The starting design was a nanobody (VHH) of 113 residues, modelled against undecaprenyl-diphosphatase from Hydrotalea, or possibly one domain of that protein. Every structure and binding outcome described here was computed by prediction, not measured.

Target sequence: MKKLFFLFLLLGTLHSSYAQNVDIDLLTRLNPNQPNSIVWRGATSSAYPLSVGVPAGIWFYATLKNNQSLRQQAYAVGGSVIISAALAEAVKLSVNRPRPYTTYPQLVHPYDASEAGYSMPSGHVSLAFANATALALTFKKWYVTVPAFAWATAVGYSRLYLGEHYPSDVLTAAIIGAGSAYAGRWLTQKYFQRKKEHKNKGGL

Starting nanobody: QVQLQESGGGLVQPGGSLRLSCAASGTSKLSDQVGWYRQAPGKERELVASINRLGGTWYAESVEGRFTISRDNVKNTLYLQMNSLKPEDTAMYYCRDFKTGSWGQGTQVTVSS

Predicted complex (target, then binder):
């Protein structure tokens, strides 16, 4: 307790400098000189199309099957993605963190140095984790949850491999995305619960 | 291509202050994102502070609270106010335009007790 307490205090007083050093050290171990793998480029490029495609696909299927409960779940998934995008952009504009290839031009080798926006948080990762978390909350099946988070994790790793983001950008984005999924689901449930209660009370 | 010229470096005692300037010459205009880098002997060049056209700033943790970046879009000039200088701030300081990738020639800052 006493020795561990003093070690914790020492680490706390130095954590800011060590946090940035750890971020860049980890990134440079994962980012090759020419990051052109088709697998990781594919993972990263899938994030935005699937953010629209997943809720749209659920909505379309629910409509064909006349399944109102599943259609409401599609709104929850879509809402989660929208909330995640809005929060990620708000944080980017508030923090103004430069990309790692801007801060360390001699150490980081980006696949696409022309990507717009700031580093924290990763937009790709926030959308992927919003999608994956929303799907997990919607279907509650391992054969949905496991592949969804495997995909979201692959998107996260791809941003490090491609030299576009720091590990902390990816971690923060995952938290924002997952939280957005819970927020999107909560808002959707409150809206339709209120609508159902109005219908029942109006009948009395 | 943007031509950048730094000035304002020099020798200062610990705790002192310096103000660096970086002017874009000729008909060149500073782009949206610009910043100050430093390179200490034996180390890689790293970003110290950046500023966008709307005044949004970012600072490295080693200088936050001590350094202030600013820009004058009319004069096309980037500034770095360096207060409470420490010996570890000793480095060659460069300005950079992030869009064009242009560097200035550098200005030496030496903090010596």
């Amino acid at each position: 307790m006493k020795k561990l307490f003093f070690l914790f205090l020492l680490l706390g007083t130095l954590h800011s400098s060590y946090a940035q050093n750890v971020d860049i050290d980890l990134l440079t171990r994962l980012n090759p000189n020419q990051p052109n793998s088709i697998v990781w480029r594919g993972a990263t490029s899938s994030a935005y199309p699937l953010s629209v495609g997943v809720p749209a696909g659920i909505w379309f299927y629910a409509t064909l099957k006349n399944n109102q409960s599943l259609r409401q779940q599609a709104y929850a998934v879509g809402g989660s993605v929208i909330i995640s995008a809005a929060l990620a952009e708000a944080v980017k504009l508030s923090v103004n963190r430069p990309r790692p290839y801007t801060t360390y031009p001699q150490l980081v080798h980006p696949y696409d140095a022309s990507e717009a926006g700031y580093s924290m948080p990763s937009g790709h990762v926030s959308l992927a984790f919003a999608n994956a978390t929303a799907l997990a909350l919607t279907f509650k099946k391992w054969y949905v949850t496991v592949p969804a988070f495997a995909w979201a994790t692959a998107v996260g790793y791809s941003r490090l491999y491609l030299g576009e983001h720091y590990p902390s950008d990816v971690l923060t984005a995952a938290i924002i995305g997952a939280g957005s999924a819970y927020a999107g689901r909560w808002l959707t449930q409150k809206y339709f619960q209120r609508k159902k209660e109005h219908k029942n009370k109006g009948g009395l | 291509q943007v031509q950048l010229q730094e000035s304002g470096g020099g020798l200062v005692q610990p705790g002192g202050s310096l103000r660096l300037s970086c002017a874009a010459s000729g008909t060149s205009k500073l782009s949206d994102q610009v910043g100050w880098y430093r390179q200490a002997p034996g180390k890689e060049r790293e970003l110290v502070a950046s500023i966008n056209r709307l005044g949004g700033t970012w600072y490295a943790e080693s200088v936050e609270g001590r350094f202030t970046i600013s820009r004058d879009n009319v004069k096309n000039t980037l500034y770095l106010q360096m207060n409470s200088l420490k010996p570890e701030d000793t480095a060659m300081y460069y300005c950079r335009d992030f869009k064009t990738g242009s560097w200035g020639q550098g200005t030496q800052v030496t903090v010596s007790s």

Numbering runs sequentially along each chain and follows no antibody scheme. The nanobody leaned heavily on its framework. Its Tyr37 hydrogen-bonded to the backbone of target Thr102 and lay against Pro105, while its Leu47 rested on target Pro98 and Thr103, sharing a backbone hydrogen bond with the latter. Binder Glu44, Arg45 and Glu46 met target Leu107, Gln106 and Tyr104 respectively, and binder Glu61 touched target Ser16.

Among the binder's loops, Gln33 in CDR1 and Asn52 in CDR2 engaged target Tyr118, Trp58 in CDR2 covered target Asn96 to Pro98, and Phe98 in CDR3 met target Thr102. Each round made swaps in the binder and compared the result with the incumbent, the best design so far.

Round 1 combined G56E, W58N and F98Y. Gly56 in CDR2 had grazed target Asn96, Trp58 had covered Asn96, Arg97 and Pro98, and Phe98 had rested on Thr102. With these swaps engineered in, the target was predicted to find the nanobody a far looser partner. No reliable pose emerged. Losing the broad tryptophan ring plausibly hurt, but the blame could not be divided.

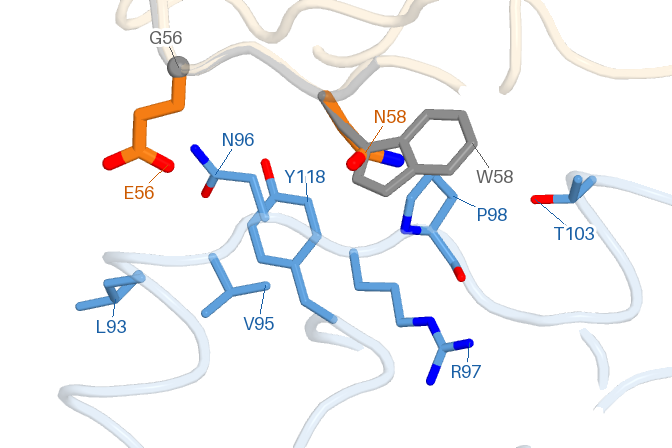
W58N and G56E laid onto the earlier pose near target Asn96, Arg97 and Pro98, with old side chains gray, new ones orange and target residues blue. These views use one predicted model apiece and draw its polar contacts as dashes; the text follows the consensus of the predictions, so the two can differ.

Round 2 made N52M alone, replacing the CDR2 amide that hydrogen-bonded to target Tyr118. Predicted affinity fell sharply, and the binder could not be placed with confidence. Methionine is longer and a poor hydrogen-bonding partner, so the loss of that polar link was a likely cause.

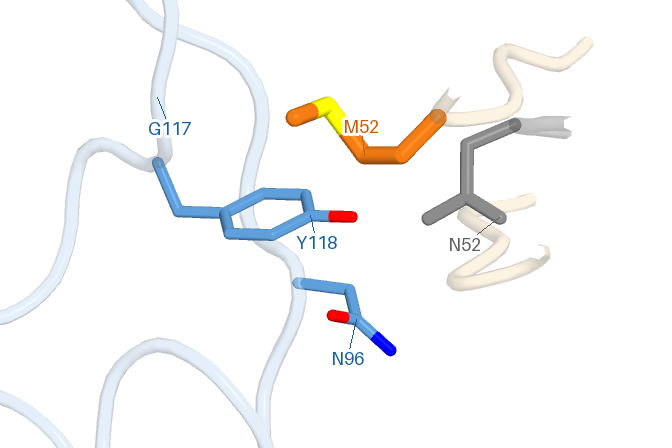
N52M beside target Asn96, Gly117 and Tyr118.

Round 3 tested F98Y by itself, at the ring that lay against target Thr102. This variant of the incumbent was a much weaker binder in the model, with no dependable pose. Tyrosine adds only a hydroxyl, which perhaps lacked room or a polar partner. This swap could also have been enough to sink round 1.

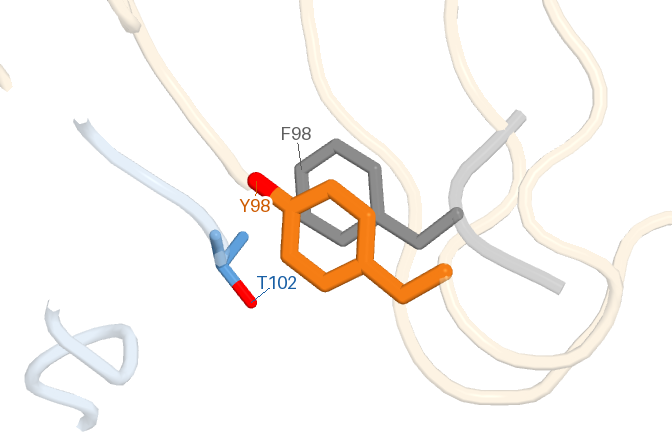
F98Y beside target Thr102.

Round 4 brought together N52H, T57E and F98Y. Asn52 had bonded to target Tyr118, Thr57 in CDR2 had brushed Val95 and Asn96, and Phe98 had met Thr102. The calculation suggested far poorer binding and gave no trustworthy arrangement. Because F98Y had already done that alone, little could be learned about its companions.

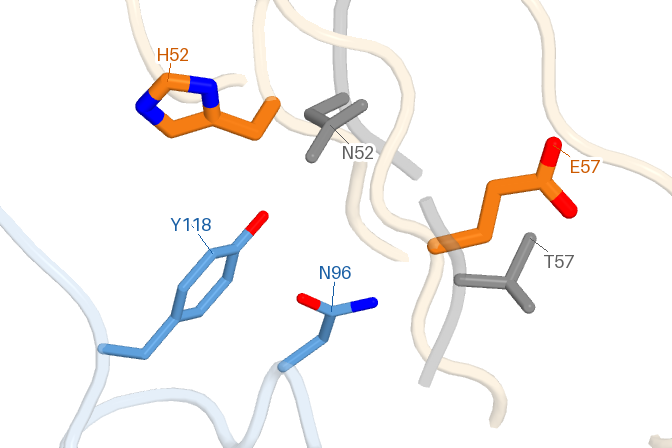
N52H and T57E near target Asn96 and Tyr118.

Round 5 tried Q33L, T57V and W58F. Gln33 had leaned on target Tyr118, Thr57 had skimmed Val95 and Asn96, and Trp58 had spanned Asn96 to Pro98. Computationally, the variant bound very unfavorably beside the incumbent, and its position was uncertain. Every swap removed a side-chain hydrogen-bonding group, and phenylalanine also offered a smaller ring, but no cause was isolated.

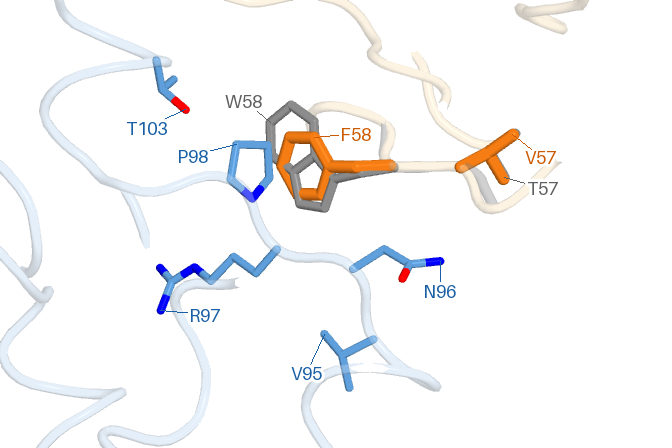
W58F and T57V laid onto the earlier pose near target Val95 to Pro98 and Thr103.

Round 6 introduced R53Y, F98L and G101K. Phe98 had touched target Thr102, whereas neither Arg53 in CDR2 nor Gly101 in CDR3 had held a steady contact. Predicted binding came out stronger, and all three swaps were carried forward.

Leu98 kept the contact with target Thr102, Lys101 hydrogen-bonded to the backbone of target Ala113, and Tyr53 made no lasting contact. Leucine is nonpolar but smaller than phenylalanine, and lysine is long enough to reach a backbone carbonyl. Either might have helped, though the gain belonged to the set.

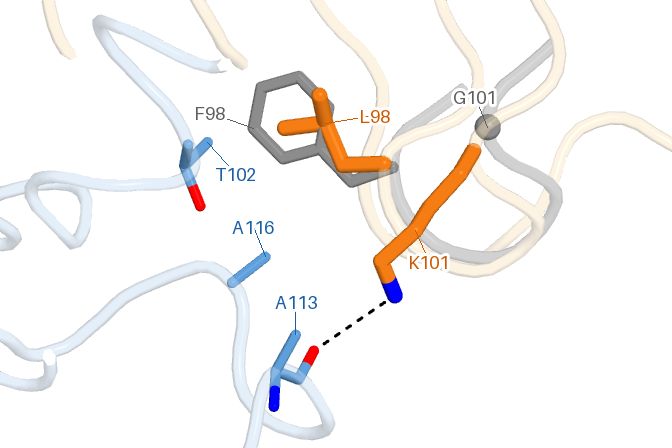
F98L and G101K with target Thr102, Ala113 and Ala116.

Round 7 applied Q33N, R96Y and K101Y. Gln33 now only skimmed target Glu115 to Tyr118, Arg96 at the base of CDR3 grazed Thr102 and Pro105, and Lys101 bonded to Ala113. Once these were built in, the target was expected to hold the binder far more loosely. No credible pose was found. Replacing flexible, positive side chains with rigid rings may have crowded the site, although the shortened amide could also have mattered.

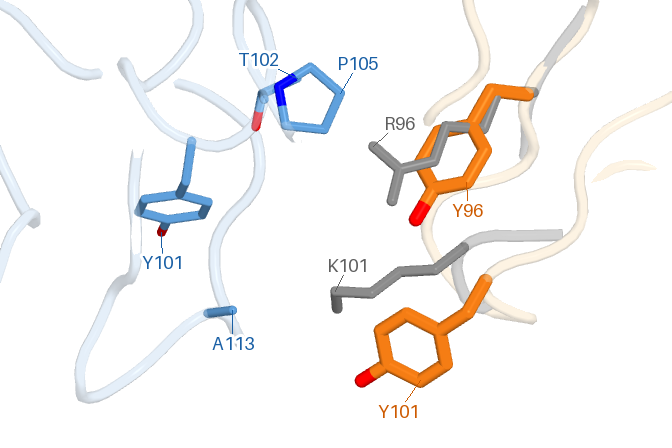
K101Y and R96Y laid onto the earlier pose near target Tyr101, Thr102, Pro105 and Ala113.

Round 8 made the single CDR2 swap S50T, where serine had lightly touched target Pro98. Predicted affinity rose sharply, and this design became the incumbent.

Thr50 itself had no steady target contact. Elsewhere, binder Gln33 settled against target Ala116 and hydrogen-bonded to its backbone, while binder Glu44, Arg45 and Glu46 lost their contacts with target Leu107, Gln106 and Tyr104. Threonine's branched side chain suits a beta strand and may have steadied the binding face. That was only an inference, since its own contacts did not explain the gain.

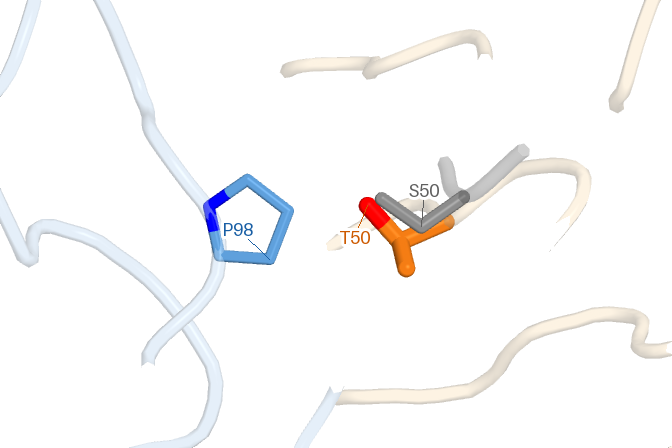
S50T near target Pro98.

Round 9 tested G56F, at the glycine that brushed target Asn96. The variant was modelled as a much weaker binder than the incumbent and had no reliable placement. Glycine takes little space and permits unusual backbone angles, so a large, rigid ring may have been hard to accommodate in this turn.

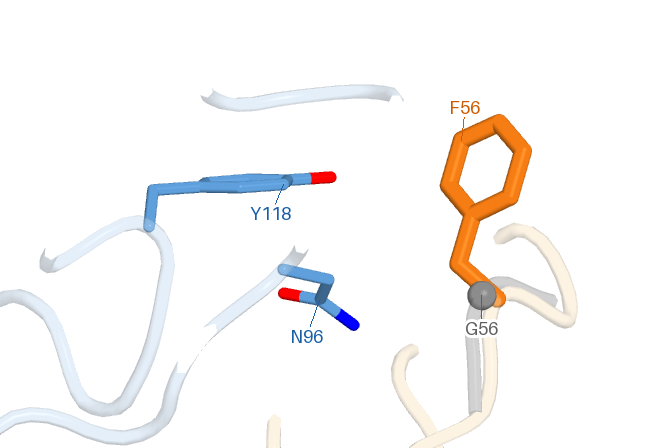
G56F laid onto the earlier pose near target Asn96 and Tyr118.

Round 10 combined N52F, G56Q and L98I. Asn52 had bonded to target Tyr118, Gly56 had grazed Asn96, and Leu98 by now rested on both Thr102 and Ala116. The prediction pointed to far poorer binding, without a convincing pose. Phenylalanine could not supply the bond to Tyr118, echoing round 2, but the longer side chain at 56 or isoleucine's different branching might also have contributed.

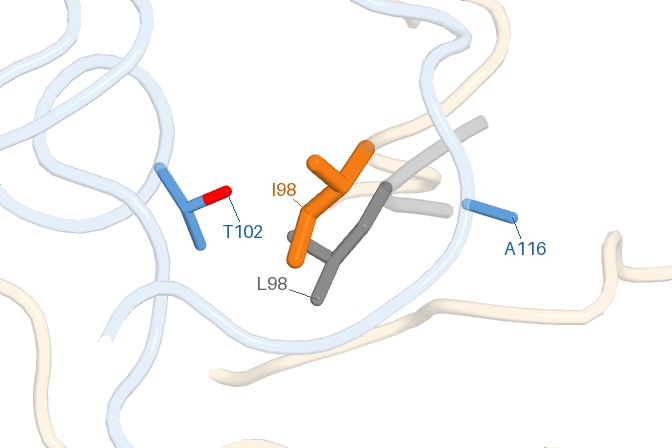
L98I beside target Thr102 and Ala116.

Round 11 tried W58Y, L98F and K99N. Trp58 lay on target Pro98, Leu98 on Thr102 and Ala116, and Lys99 in CDR3 just reached Ser114. In the computation, this binder compared very unfavorably with the incumbent, and its pose was unresolved. Tyrosine may have covered the proline less well than tryptophan. Phe98 had been compatible with the starting pose, so its return was not an obvious explanation alone.

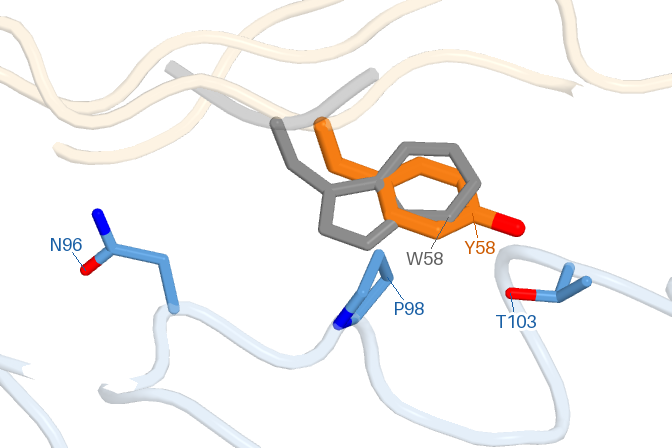
W58Y near target Asn96, Pro98 and Thr103.

Round 12 made G56R, again at the glycine beside target Asn96. Modelled binding came out weaker than the incumbent's.

The pose shifted, with Arg56 lying against target Ser94 and its backbone bonding to Asn96. Binder Gln33 left target Ala116 for a hydrogen bond to Asn96. Binder Asn52 gave up Tyr118, instead touching Asn96 and bonding to the backbone of Leu93. The new contacts apparently did not repay the lost ones.

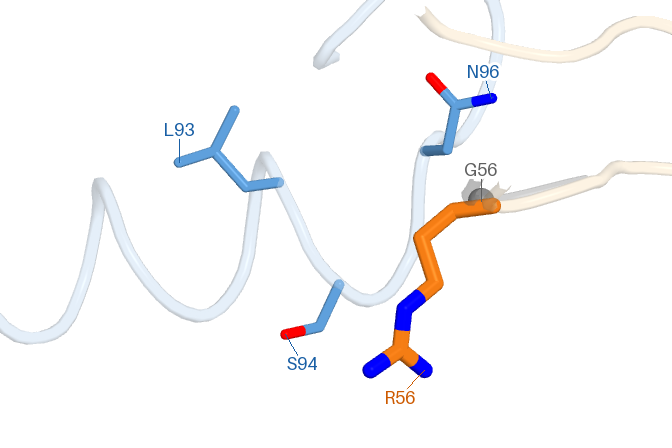
G56R near target Leu93, Ser94 and Asn96, with the old binder laid onto the new pose.

Round 13 joined N52D, G56A and K99Q. Asn52 had bonded to target Tyr118, while Gly56 and Lys99 had brushed Asn96 and Ser114 respectively. Given these swaps, the target was predicted to find a much looser partner, and no pose could be trusted. Aspartate keeps asparagine's shape but trades its hydrogen-bond donor for a negative charge, a possible cause that was not tested separately.

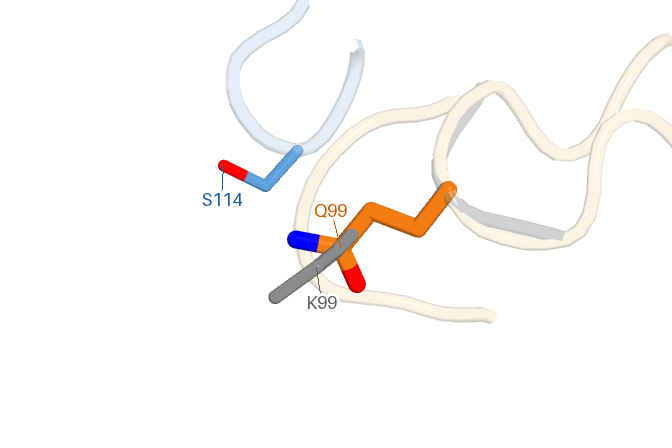
K99Q laid onto the earlier pose near target Ser114.

Round 14 made S28D, T50S and W58Y. Neither Ser28 in CDR1 nor Thr50 had a steady contact, while Trp58 covered target Pro98. Expected affinity dropped steeply, leaving the placement uncertain. Undoing the swap from round 8 was a natural suspect, but so was shrinking the ring at 58.

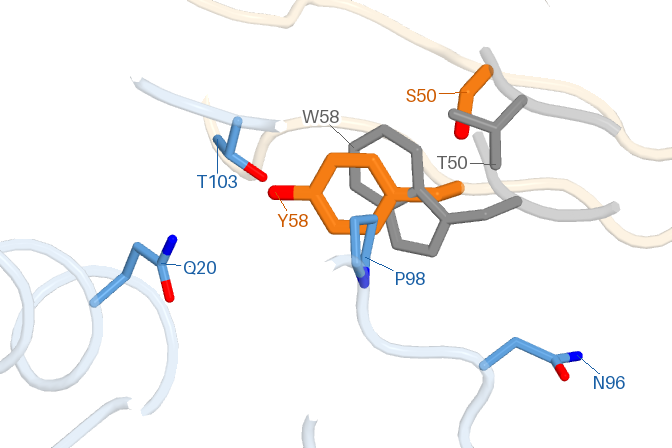
W58Y and T50S with target Gln20, Asn96, Pro98 and Thr103.

Round 15 tested Q33R, T57Y and K101Y. Gln33 had rested on target Ala116 and bonded to its backbone, Thr57 had grazed Asn96, and Lys101 by now only brushed Ala113. This version of the incumbent was a far weaker binder by prediction and lacked a dependable pose. Arginine may have been too long to preserve the Ala116 bond, though either new tyrosine could have interfered.

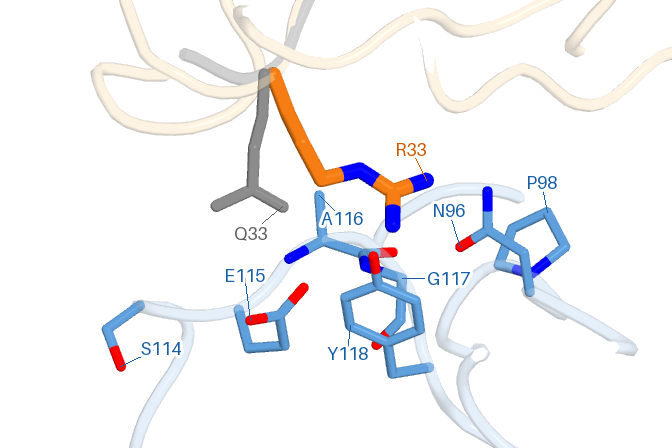
Q33R laid onto the earlier pose near target Asn96, Pro98 and Ser114 to Tyr118.

Round 16 tried G56A alone, adding a methyl group where glycine had skimmed target Asn96. The model suggested essentially unchanged binding, and the incumbent stayed.

The pose moved, and Ala56, like Arg56, met target Ser94 and made a backbone bond to Asn96. Binder Gln33 again traded Ala116 for Asn96. This time, however, Asn52 kept its bond to target Tyr118, and binder Asp32 also touched and bonded to that tyrosine. Holding Tyr118 may explain why alanine fared better than arginine. The result also implied that G56A alone did not account for round 13.

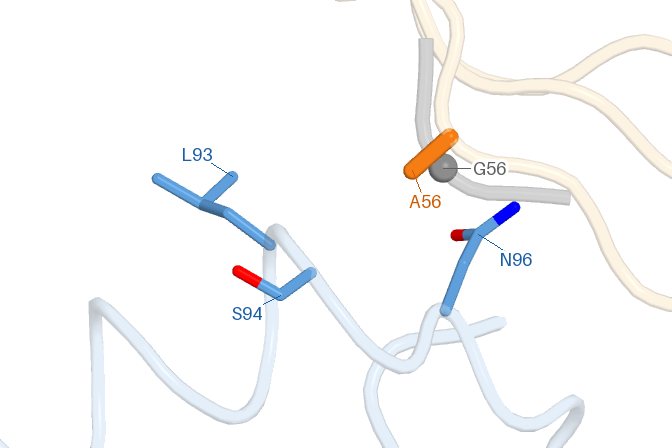
G56A near target Leu93, Ser94 and Asn96, with the old binder laid onto the new pose.

Round 17 combined Q33G, W58Y and L98F. Gln33 had engaged target Ala116, Trp58 had covered Pro98, and Leu98 had bridged Thr102 and Ala116. Computed binding compared very unfavorably with the incumbent's, and no credible pose appeared. Altering these contacts together probably removed too much support, with no single swap identifiable as the cause.

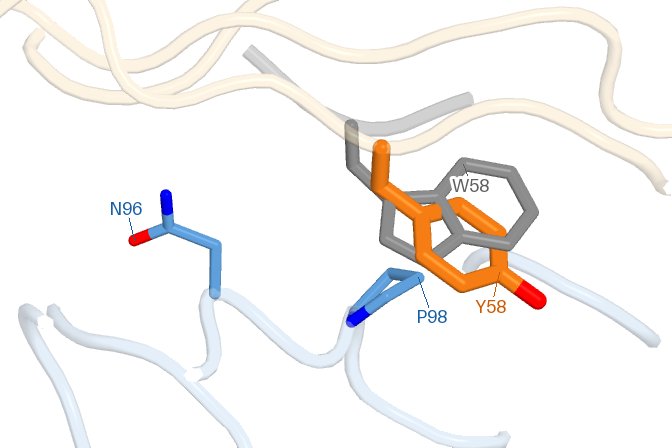
W58Y beside target Asn96 and Pro98.

The best design overall came from round 8 and carried S50T, R53Y, F98L and G101K. It was predicted to bind far better than the start, with a confidently modelled interface.

Final nanobody: QVQLQESGGGLVQPGGSLRLSCAASGTSKLSDQVGWYRQAPGKERELVATINYLGGTWYAESVEGRFTISRDNVKNTLYLQMNSLKPEDTAMYYCRDLKTKSWGQGTQVTVSS

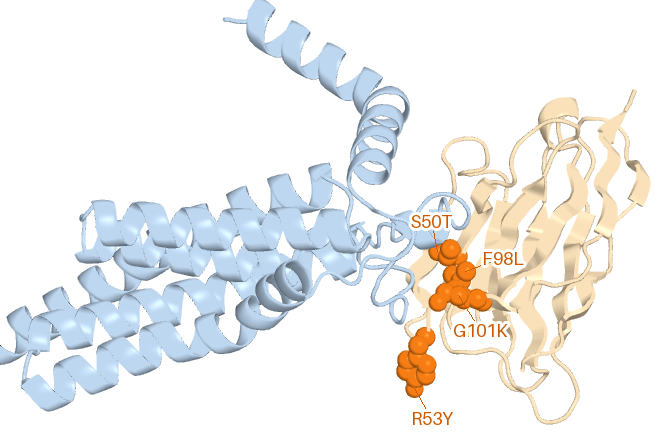
The whole final complex, with the target pale blue, the binder pale orange and side chains that differ from the start as orange spheres.

Taken together, the predictions favored a binder that gripped two neighboring stretches of the target. Along Pro98 to Pro105 they favored aromatic and nonpolar side chains: binder Trp58 on Pro98, Leu47 on Pro98 and Thr103, and Tyr37 against Pro105 while bonding to the backbone of Thr102. At target Ala116 and Tyr118 they favored the neutral amides of binder Gln33 and Asn52. Binder Leu98 linked the two stretches, and threonine was strongly preferred to serine at 50 despite making no steady contact. Tyr53 and Lys101 accompanied a gain but were never tested alone.

The predictions argued against methionine at binder position 52, tyrosine at 98, and phenylalanine or arginine at 56, where glycine or alanine was favored. Every variant that replaced Gln33 or Trp58 also fared poorly, although always alongside other swaps, so the case for keeping those residues was suggestive rather than settled.